Designing an antibody Fv against a cupin domain protein

The target is a cupin domain protein from Alphaproteobacteria: MFELDMTEGWEPVPDTTGIAQKPLSGNFDEANAQGYRTRCVRVAPGGETDEPFVHAYWEEVFVLEGTLTSKADGTSVTAPAYVIRPPGTPHGPILSEGGCVLIEFQYFSDRSLGMREHLDHMALGESGGAN

The starting Fv, numbered sequentially along each chain, is: VH: EVQLQQSGAELVKPGASVKLSCTSSGFTSTNSYIQWVKQRPEEGLEWIGRIVLDTGRTKYDPKFQGKATITVDTSSNTAYLQLNSLTSEDTALYYCTRNDFIYSPFPDYWGQGTLVTVSA VL: DIQMTQSPASLSASVGETVTITCRASGNIDIMLSWFQQKQGKSPQLLVYSAFYLADGVPSRFSGSGSGTQYSLKINSLQPEDFGTYYCQHARYTPRTFGGGTKLEIK

Predicted complex (target, then binder):
């Protein structure tokens, strides 16, 4: 176990404004759809992304400090907060006017295949249901 | 009703410039982006670039750097594509597309297209 | 830049047949891929987003699949209205390149 160093080791997140990351653990192989990553993310005041994003992995987010806003609909969550993003679900862009600190857990799982089928059902608005 | 209305066909001479427009209506969010796509006769679709409506930030395919300039007037919900130094290779149908951030990062709305013809 | 290689370039099929169109990316695009249908004289229309999900109003005989660099669009039990040209596009990076298209014609 270790205490987090919140002063050094930050790397910019590409194609973002004011967003930096610090990997904590894991071995994340996006090219082969394998593994997991836990990272700390810091969003400076006014930090943002420009475009929505979608990916094949699960993403769980704990908001430790501050407020995270979805630019898509203006909804916000303020620390302490929890967000989960299933595979294939578009999300973002994000904004944090006051800044925030997040812990993100990103992973590939066999459940992602089952969740895709479930999301397909919901996204199509399947009308053949006899409930 | 969501719509993308594009400006009318253009007949222009080589070496001239042209400015095409794309006006959005019916969208509930201004936090999206407009993309421009070129389609020459008997050829496929080419992505030109996009502009983020709330920040004005642009990205272009390198092939169109210097050829194309994308701008937006947020007060009129209108994006523009300016094409410079026109040649016969610029004769094409030009589409604008828009996504609503609520639904997808992928373009789910397309304008009707604007035909640009470059002829002496 | 990611190059999208779409195959086949053209395809002839009969009503009722099942066809598959493929799209290969030169690098990982992580399911940030869409499929479009363009009928003659019309604007393209979104069929599939996030590699798997059907856009509103798209019949369930269409399905998307794939991951990484390899993606497919499958059309079961072709109907007369399915003939036209199909394009894939990635959205992982800029430029957001399209595949070369697949013209689907009546046999």
């Amino acid at each position: 176990m270790f205490e987090l160093d919140m002063t050094e080791g930050w790397e910019p997140v590409p194609d973002t404004t004011g967003i930096a990351q610090k990997p904590l653990s894991g071995n994340f192989d996006e090219a082969n759809a394998q593994g997991y990553r836990t990272r700390c993310v810091r969003v400076a005041p006014g930090g943002e992304t420009d475009e929505p994003f979608v990916h094949a992995y699960w993403e769980e987010v704990f908001v430790l400090e501050g407020t995270l806003t979805s630019k898509a609909d203006g909804t916000s969550v303020t620390a302490p907060a929890y967000v989960i993003r299933p595979p294939g679900t578009p999300h973002g862009p994000i904004l944090s006017e006051g800044g925030c600190v997040l812990i993100e857990f990103q992973y590939f799982s066999d459940r992602s295949l089952g969740m895709r089928e479930h999301l397909d059902h919901m996204a199509l608005g399947e009308s053949g249901g006899a409930n | 009703e969501v719509q993308l209305q594009q400006s009318g066909a253009e007949l222009v001479k080589p070496g001239a410039s042209v400015k095409l427009s794309c006006t959005s209506s019916g969208f509930t969010s201004t936090n999206s982006y407009i993309q421009w796509v070129k389609q020459r006769p008997e050829e496929g679709l080419e992505w030109i670039g996009r502009i983020v409506l709330d920040t004005g930030r642009t990205k272009y395919d390198p092939k169109f750097q210097g050829k194309a300039t994308i701008t937006v007037d947020t007060s009129s919900n209108t994006a523009y594509l300016q094409l410079n130094s026109l040649t016969s290779e610029d004769t094409a149908l030009y589409y604008c597309t828009r996504n609503d951030f609520i639904y997808s990062p992928f373009p789910d709305y397309w304008g009707q297209g604007t035909l640009v013809t470059v002829s002496a | 830049d990611i190059q999208m290689t779409q195959s086949p370039a053209s395809l002839s099929a009969s009503v009722g047949e099942t066809v598959t169109i493929t799209c290969r990316a030169s690098g990982n695009i992580d399911i940030m891929l869409s499929w479009f249908q363009q009928k003659q004289g019309k604007s393209p229309q979104l069929l599939v987003y996030s590699a798997f999900y059907l856009a509103d109003g798209v019949p369930s005989r269409f399905s998307g699949s794939g991951s990484g660099t390899q993606y497919s669009l499958k059309i079961n039990s072709l109907q007369p209205e399915d003939f036209g040209t199909y394009y894939c596009q990635h959205a992982r990076y800029t430029p957001r390149t399209f595949g070369g298209g697949t013209k689907l014609e009546i046999k």

All structures and outcomes here come from computation, and none is measured.

Problem 1. Binder residues carry H: (heavy) or L: (light), and target residues have no prefix. This trial combines H:S104R in CDR-H3, where serine grazes P90, with L:L54I in CDR-L2, where leucine has no steady contact. How does it compare with the starting reference?

Solution. The pair is computed to be unfavorable and is dropped. No reliable pose emerges, so contacts cannot explain the loss.

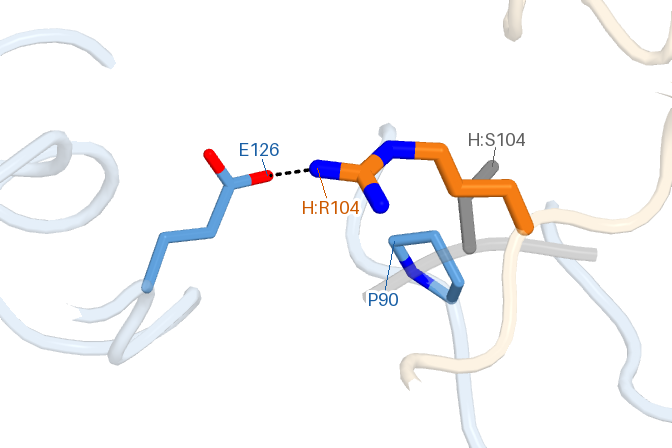
H:S104R near P90 and E126, with the old side chain gray, the new one orange and target residues blue. Dashes in these pictures mark polar contacts in a single prediction; the discussion ignores those that don't recur across predictions.

Problem 2. The mutations are H:N31Y, H:F106W, L:I31L and L:Y53I. H:N31 hydrogen-bonds to the K71 backbone, H:F106 rests on V54, L:I31 meets H55 and A56, and L:Y53 touches G88, R116 and L119. What follows?

Solution. Predicted affinity increases, and this becomes the reference. The pose shifts: H:Y31 lies against K71, H:W106 against V54, L:L31 against A56 and L:I53 against P90. H:R57 gains a hydrogen bond to T17, and L:F52 reaches G88. The overall fit may improve, but no single mutation can be credited.

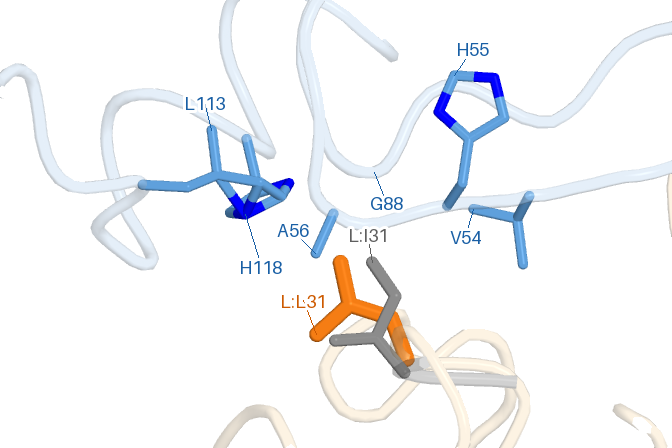
L:I31L beside V54, H55, A56 and G88.

Problem 3. H:T55 in CDR-H2 brushes E48 and D50, while L:R92 in CDR-L3 forms a salt bridge with E30. What do H:T55D and L:R92Y do?

Solution. They bring a large predicted loss, with no dependable pose, and the reference stays. Aspartate probably repels the two nearby acids, and tyrosine cannot replace arginine's charge.

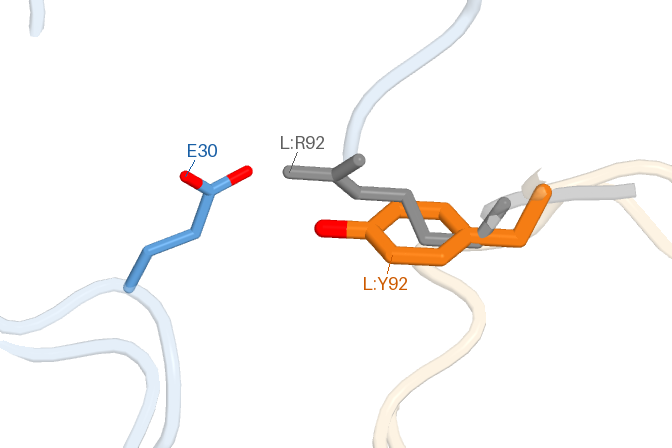
L:R92Y beside E30.

Problem 4. H:F101Y in CDR-H3 and L:I29V in CDR-L1 alter two residues that lack steady target contacts. Does it matter?

Solution. The pair is computed to be favorable and is carried forward. H:Y101 sits against P52, A72 and P93, while L:V29 still makes no lasting contact. Aromatic rings stack well on prolines, a plausible reason, though the tyrosine is not tested alone.

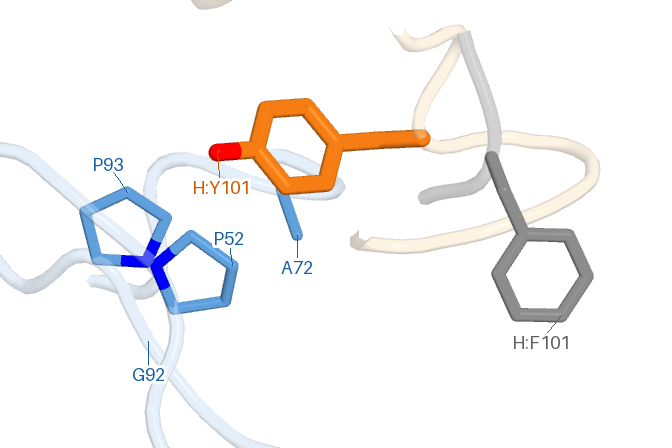
H:F101Y among P52, A72 and P93.

Problem 5. This trial makes H:D54E, H:K59H, L:L31V and L:R96Y. Salt bridges join H:D54 to K71, H:K59 to D15 and L:R96 to E51. H:D54 also lies near the like-charged E48, and L:L31 touches H55 and A56. How does the design fare?

Solution. Predicted affinity decreases sharply, and the reference holds. The pose is uncertain, but tyrosine and a mostly neutral histidine likely forfeit two salt bridges.

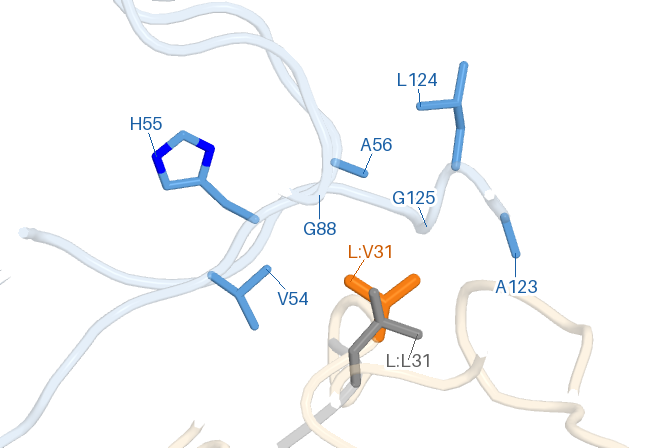
L:L31V near V54, H55 and A56.

Problem 6. H:Y31 leans on K71, and H:W106 covers P52, F53 and V54. H:R57 in CDR-H2 pairs with E48 and D50 and hydrogen-bonds to T17. What comes of H:Y31E, H:R57Y and H:W106L?

Solution. The set is computed to be strongly unfavorable and is discarded. Without a trustworthy pose, the suspected causes are the missing charge at the acidic patch and leucine's smaller packing surface.

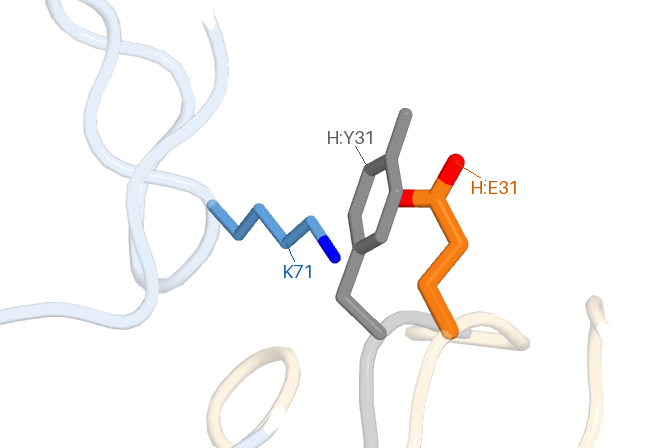
H:Y31E beside K71, overlaid on the reference pose.

Problem 7. H:Y31E now joins H:W106V, L:L31S and L:R92K. H:Y31 contacts K71, H:W106 spans P52 to V54, L:L31 meets H55 and A56, and L:R92 bridges to E30 while touching F53. What is the effect?

Solution. A large predicted loss leaves the reference in place. No pose is settled. Lysine retains the charge, but valine and serine probably give up much nonpolar packing.

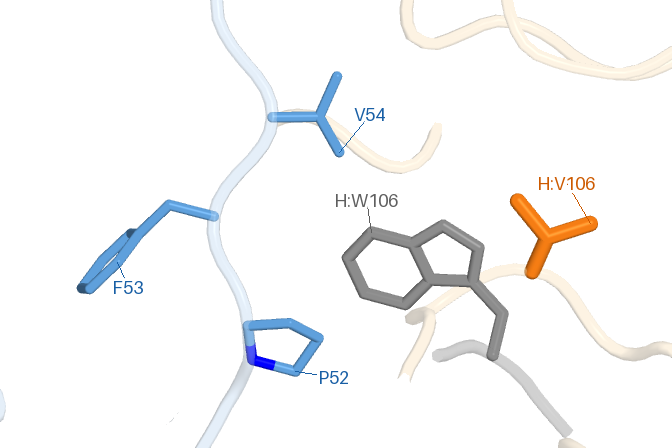
H:W106V beside P52, F53 and V54.

Problem 8. H:R57Y replaces the partner of T17, E48 and D50, and L:L31F enlarges the side chain on H55 and A56. How do two aromatic rings perform here?

Solution. Predicted affinity decreases steeply, and neither is kept. The binding geometry is unresolved, though losing arginine's two salt bridges is a likely cause.

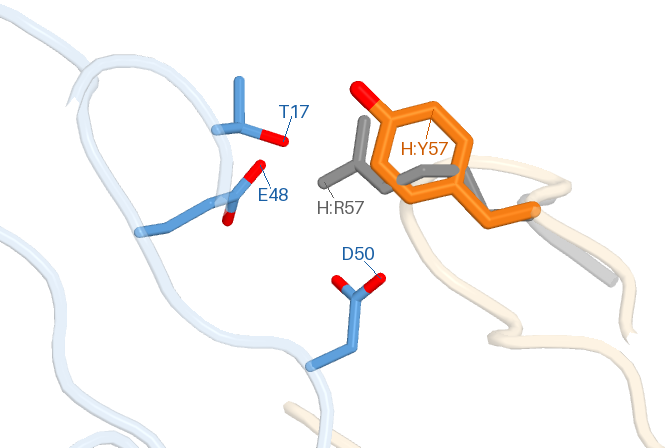
H:R57Y with T17, E48 and D50, overlaid on the reference pose.

Problem 9. The trial combines H:R57S, L:D30T, L:F52L and L:I53V. H:R57 holds T17, E48 and D50. L:D30, close to the like-charged E30, contacts H55 and A56 and hydrogen-bonds to the A56 backbone. L:F52 touches G88, and L:I53 touches P90. Which way does it go?

Solution. These mutations are computed to be highly unfavorable, yield no clear pose and are set aside. Any relief of repulsion at E30 seems outweighed by lost salt bridges or packing.

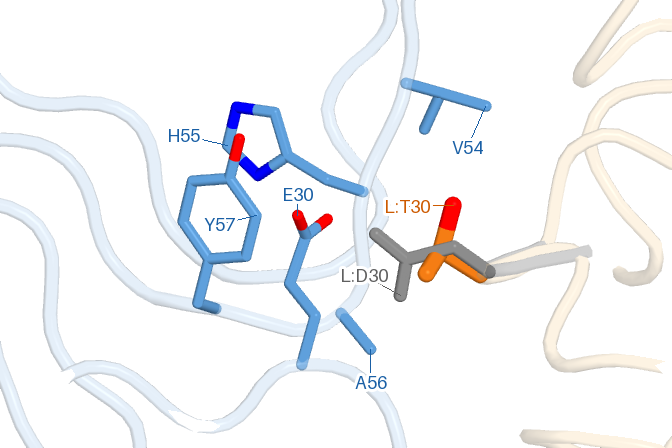
L:D30T near E30, H55 and A56.

Problem 10. H:R57Y, at T17, E48 and D50, comes with H:P105T and L:N28S. H:P105 nestles against P52 and P90, and L:N28 hydrogen-bonds to the E30 backbone. What happens?

Solution. The predicted loss is large, the pose is undetermined, and the reference stands. Every trial replacing H:R57 fares poorly, suggesting that its charge matters, although other mutations always accompany it.

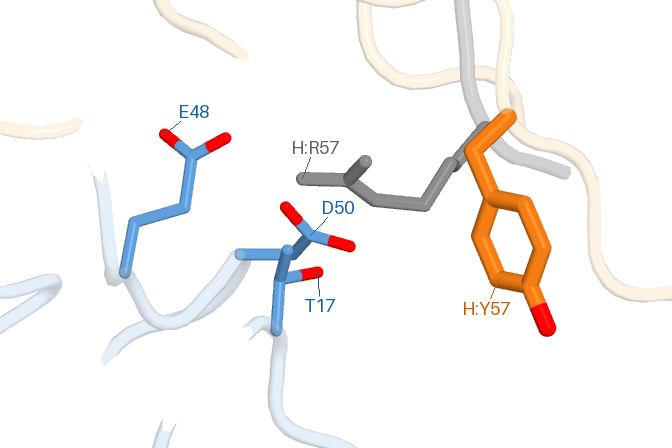
H:R57Y placed on the reference pose, facing T17, E48 and D50.

Problem 11. H:Y101 contacts P52, A72 and P93. L:D30 and L:L31 both lie on H55 and A56, the aspartate also bonding to the A56 backbone. What results from H:Y101D, L:D30P and L:L31F?

Solution. Predicted affinity decreases, so the reference is retained. H:D101 only skims P52, and L:P30 keeps faint contacts without the hydrogen bond. L:F31 spreads over V54, H55, A56 and G88, and L:N28 reaches A31, but L:S50 leaves V54. The added packing apparently cannot repay what is lost.

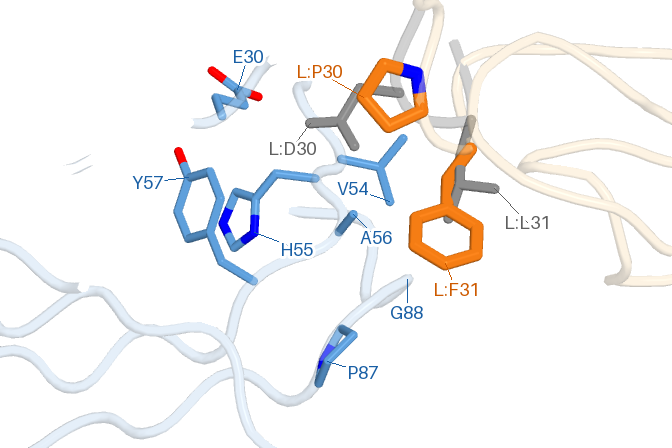
L:L31F and L:D30P near E30, V54, H55, A56 and G88.

Problem 12. H:N99L and H:I102S change two CDR-H3 residues with no persistent target contact. What is the outcome?

Solution. A predicted gain makes this the reference. H:L99 stays off the target, and H:S102 just brushes A72. Elsewhere, H:T55 hydrogen-bonds to D50 and H:Y101 to its backbone, while H:Y101 releases A72 and H:P105 releases P52 and P90. The benefit may be indirect, through a reshaped loop.

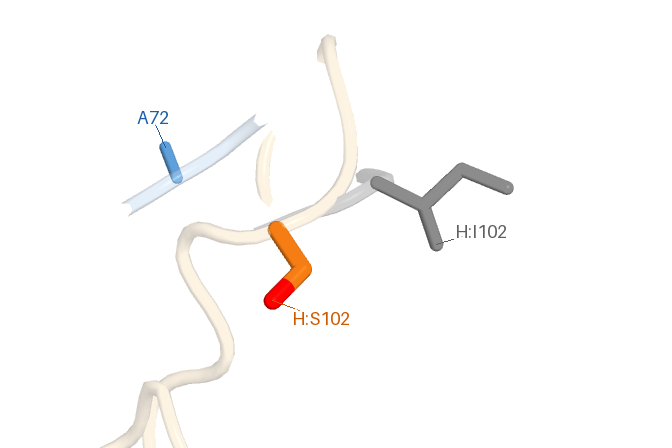
H:I102S beside A72.

Problem 13. The mutations are H:L53T, H:S104G, H:D108E and L:M32E. H:L53 and H:D108 have no steady contacts, H:S104 grazes G129, and L:M32 in CDR-L1 presses on F53 and V54. How does the variant compare?

Solution. It is computed to be markedly unfavorable and is dropped. L:E32 keeps only V54, H:G104 skims P52 and P90, and the other two remain uninvolved. The H:T55 and H:Y101 bonds to D50 disappear, as does the L:L31 contact with H55, despite gains such as a hydrogen bond from H:Y33 to E51. Placing a charge against a hydrophobic patch is plausibly costly, and glycine may loosen CDR-H3.

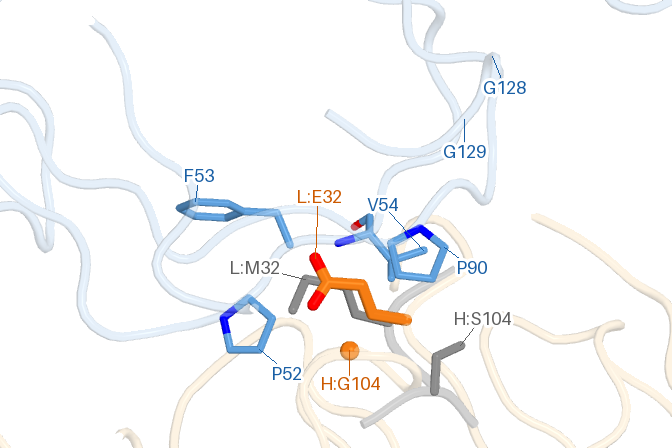
L:M32E and H:S104G with P52, F53, V54 and P90.

Problem 14. H:T30K, H:S104R and H:P107R add three positive charges. Of the old residues, H:S104 lightly touches G129, and the others have no regular partner. What do they do?

Solution. Predicted affinity increases, and all three are kept. H:R104 hydrogen-bonds to the P90 backbone and lies against P90 and N131. H:K30 and H:R107 make no steady contact but may complement the acidic site from a distance. H:S104R also appears in the losing first trial, so its value may depend on its surroundings.

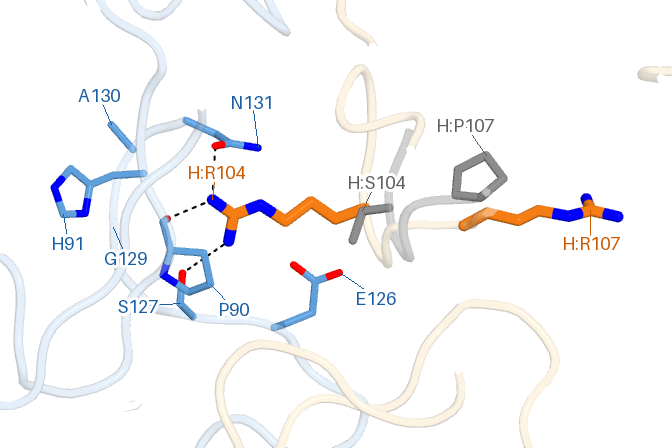
H:S104R and H:P107R near P90, E126 and N131.

This last reference is the best design overall, a large predicted gain over the start: VH: EVQLQQSGAELVKPGASVKLSCTSSGFTSKYSYIQWVKQRPEEGLEWIGRIVLDTGRTKYDPKFQGKATITVDTSSNTAYLQLNSLTSEDTALYYCTRLDYSYRPWRDYWGQGTLVTVSA VL: DIQMTQSPASLSASVGETVTITCRASGNVDLMLSWFQQKQGKSPQLLVYSAFILADGVPSRFSGSGSGTQYSLKINSLQPEDFGTYYCQHARYTPRTFGGGTKLEIK

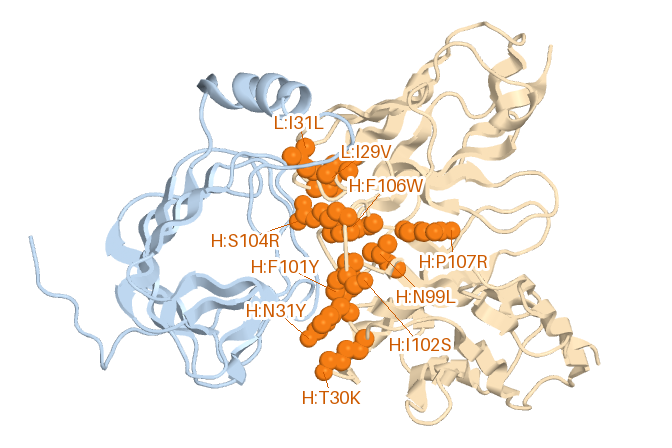
The final complex, with the target pale blue, the binder pale orange and side chains that differ from the start as orange spheres.

The predictions favor positive side chains facing the target's acids: H:R57 at E48 and D50, H:R50 and L:R96 at E51, H:K59 at D15 and L:R92 at E30. H:D54 supplies the reverse pairing with K71. They also favor aromatic rings at H:Y101 and H:W106 against the prolines and at H:Y31 against K71, with nonpolar L:L31 and L:M32 along F53 to A56 and L:I53 on P90. Hydrogen bonds from H:T55, H:Y101, H:R104, L:N28 and L:D30 complete the modelled interface.

The changes to avoid, as inferred from grouped mutations, are removing those positive charges, adding acids beside E48 and D50 or against F53 and V54, and shrinking H:Y101, H:W106 or L:L31.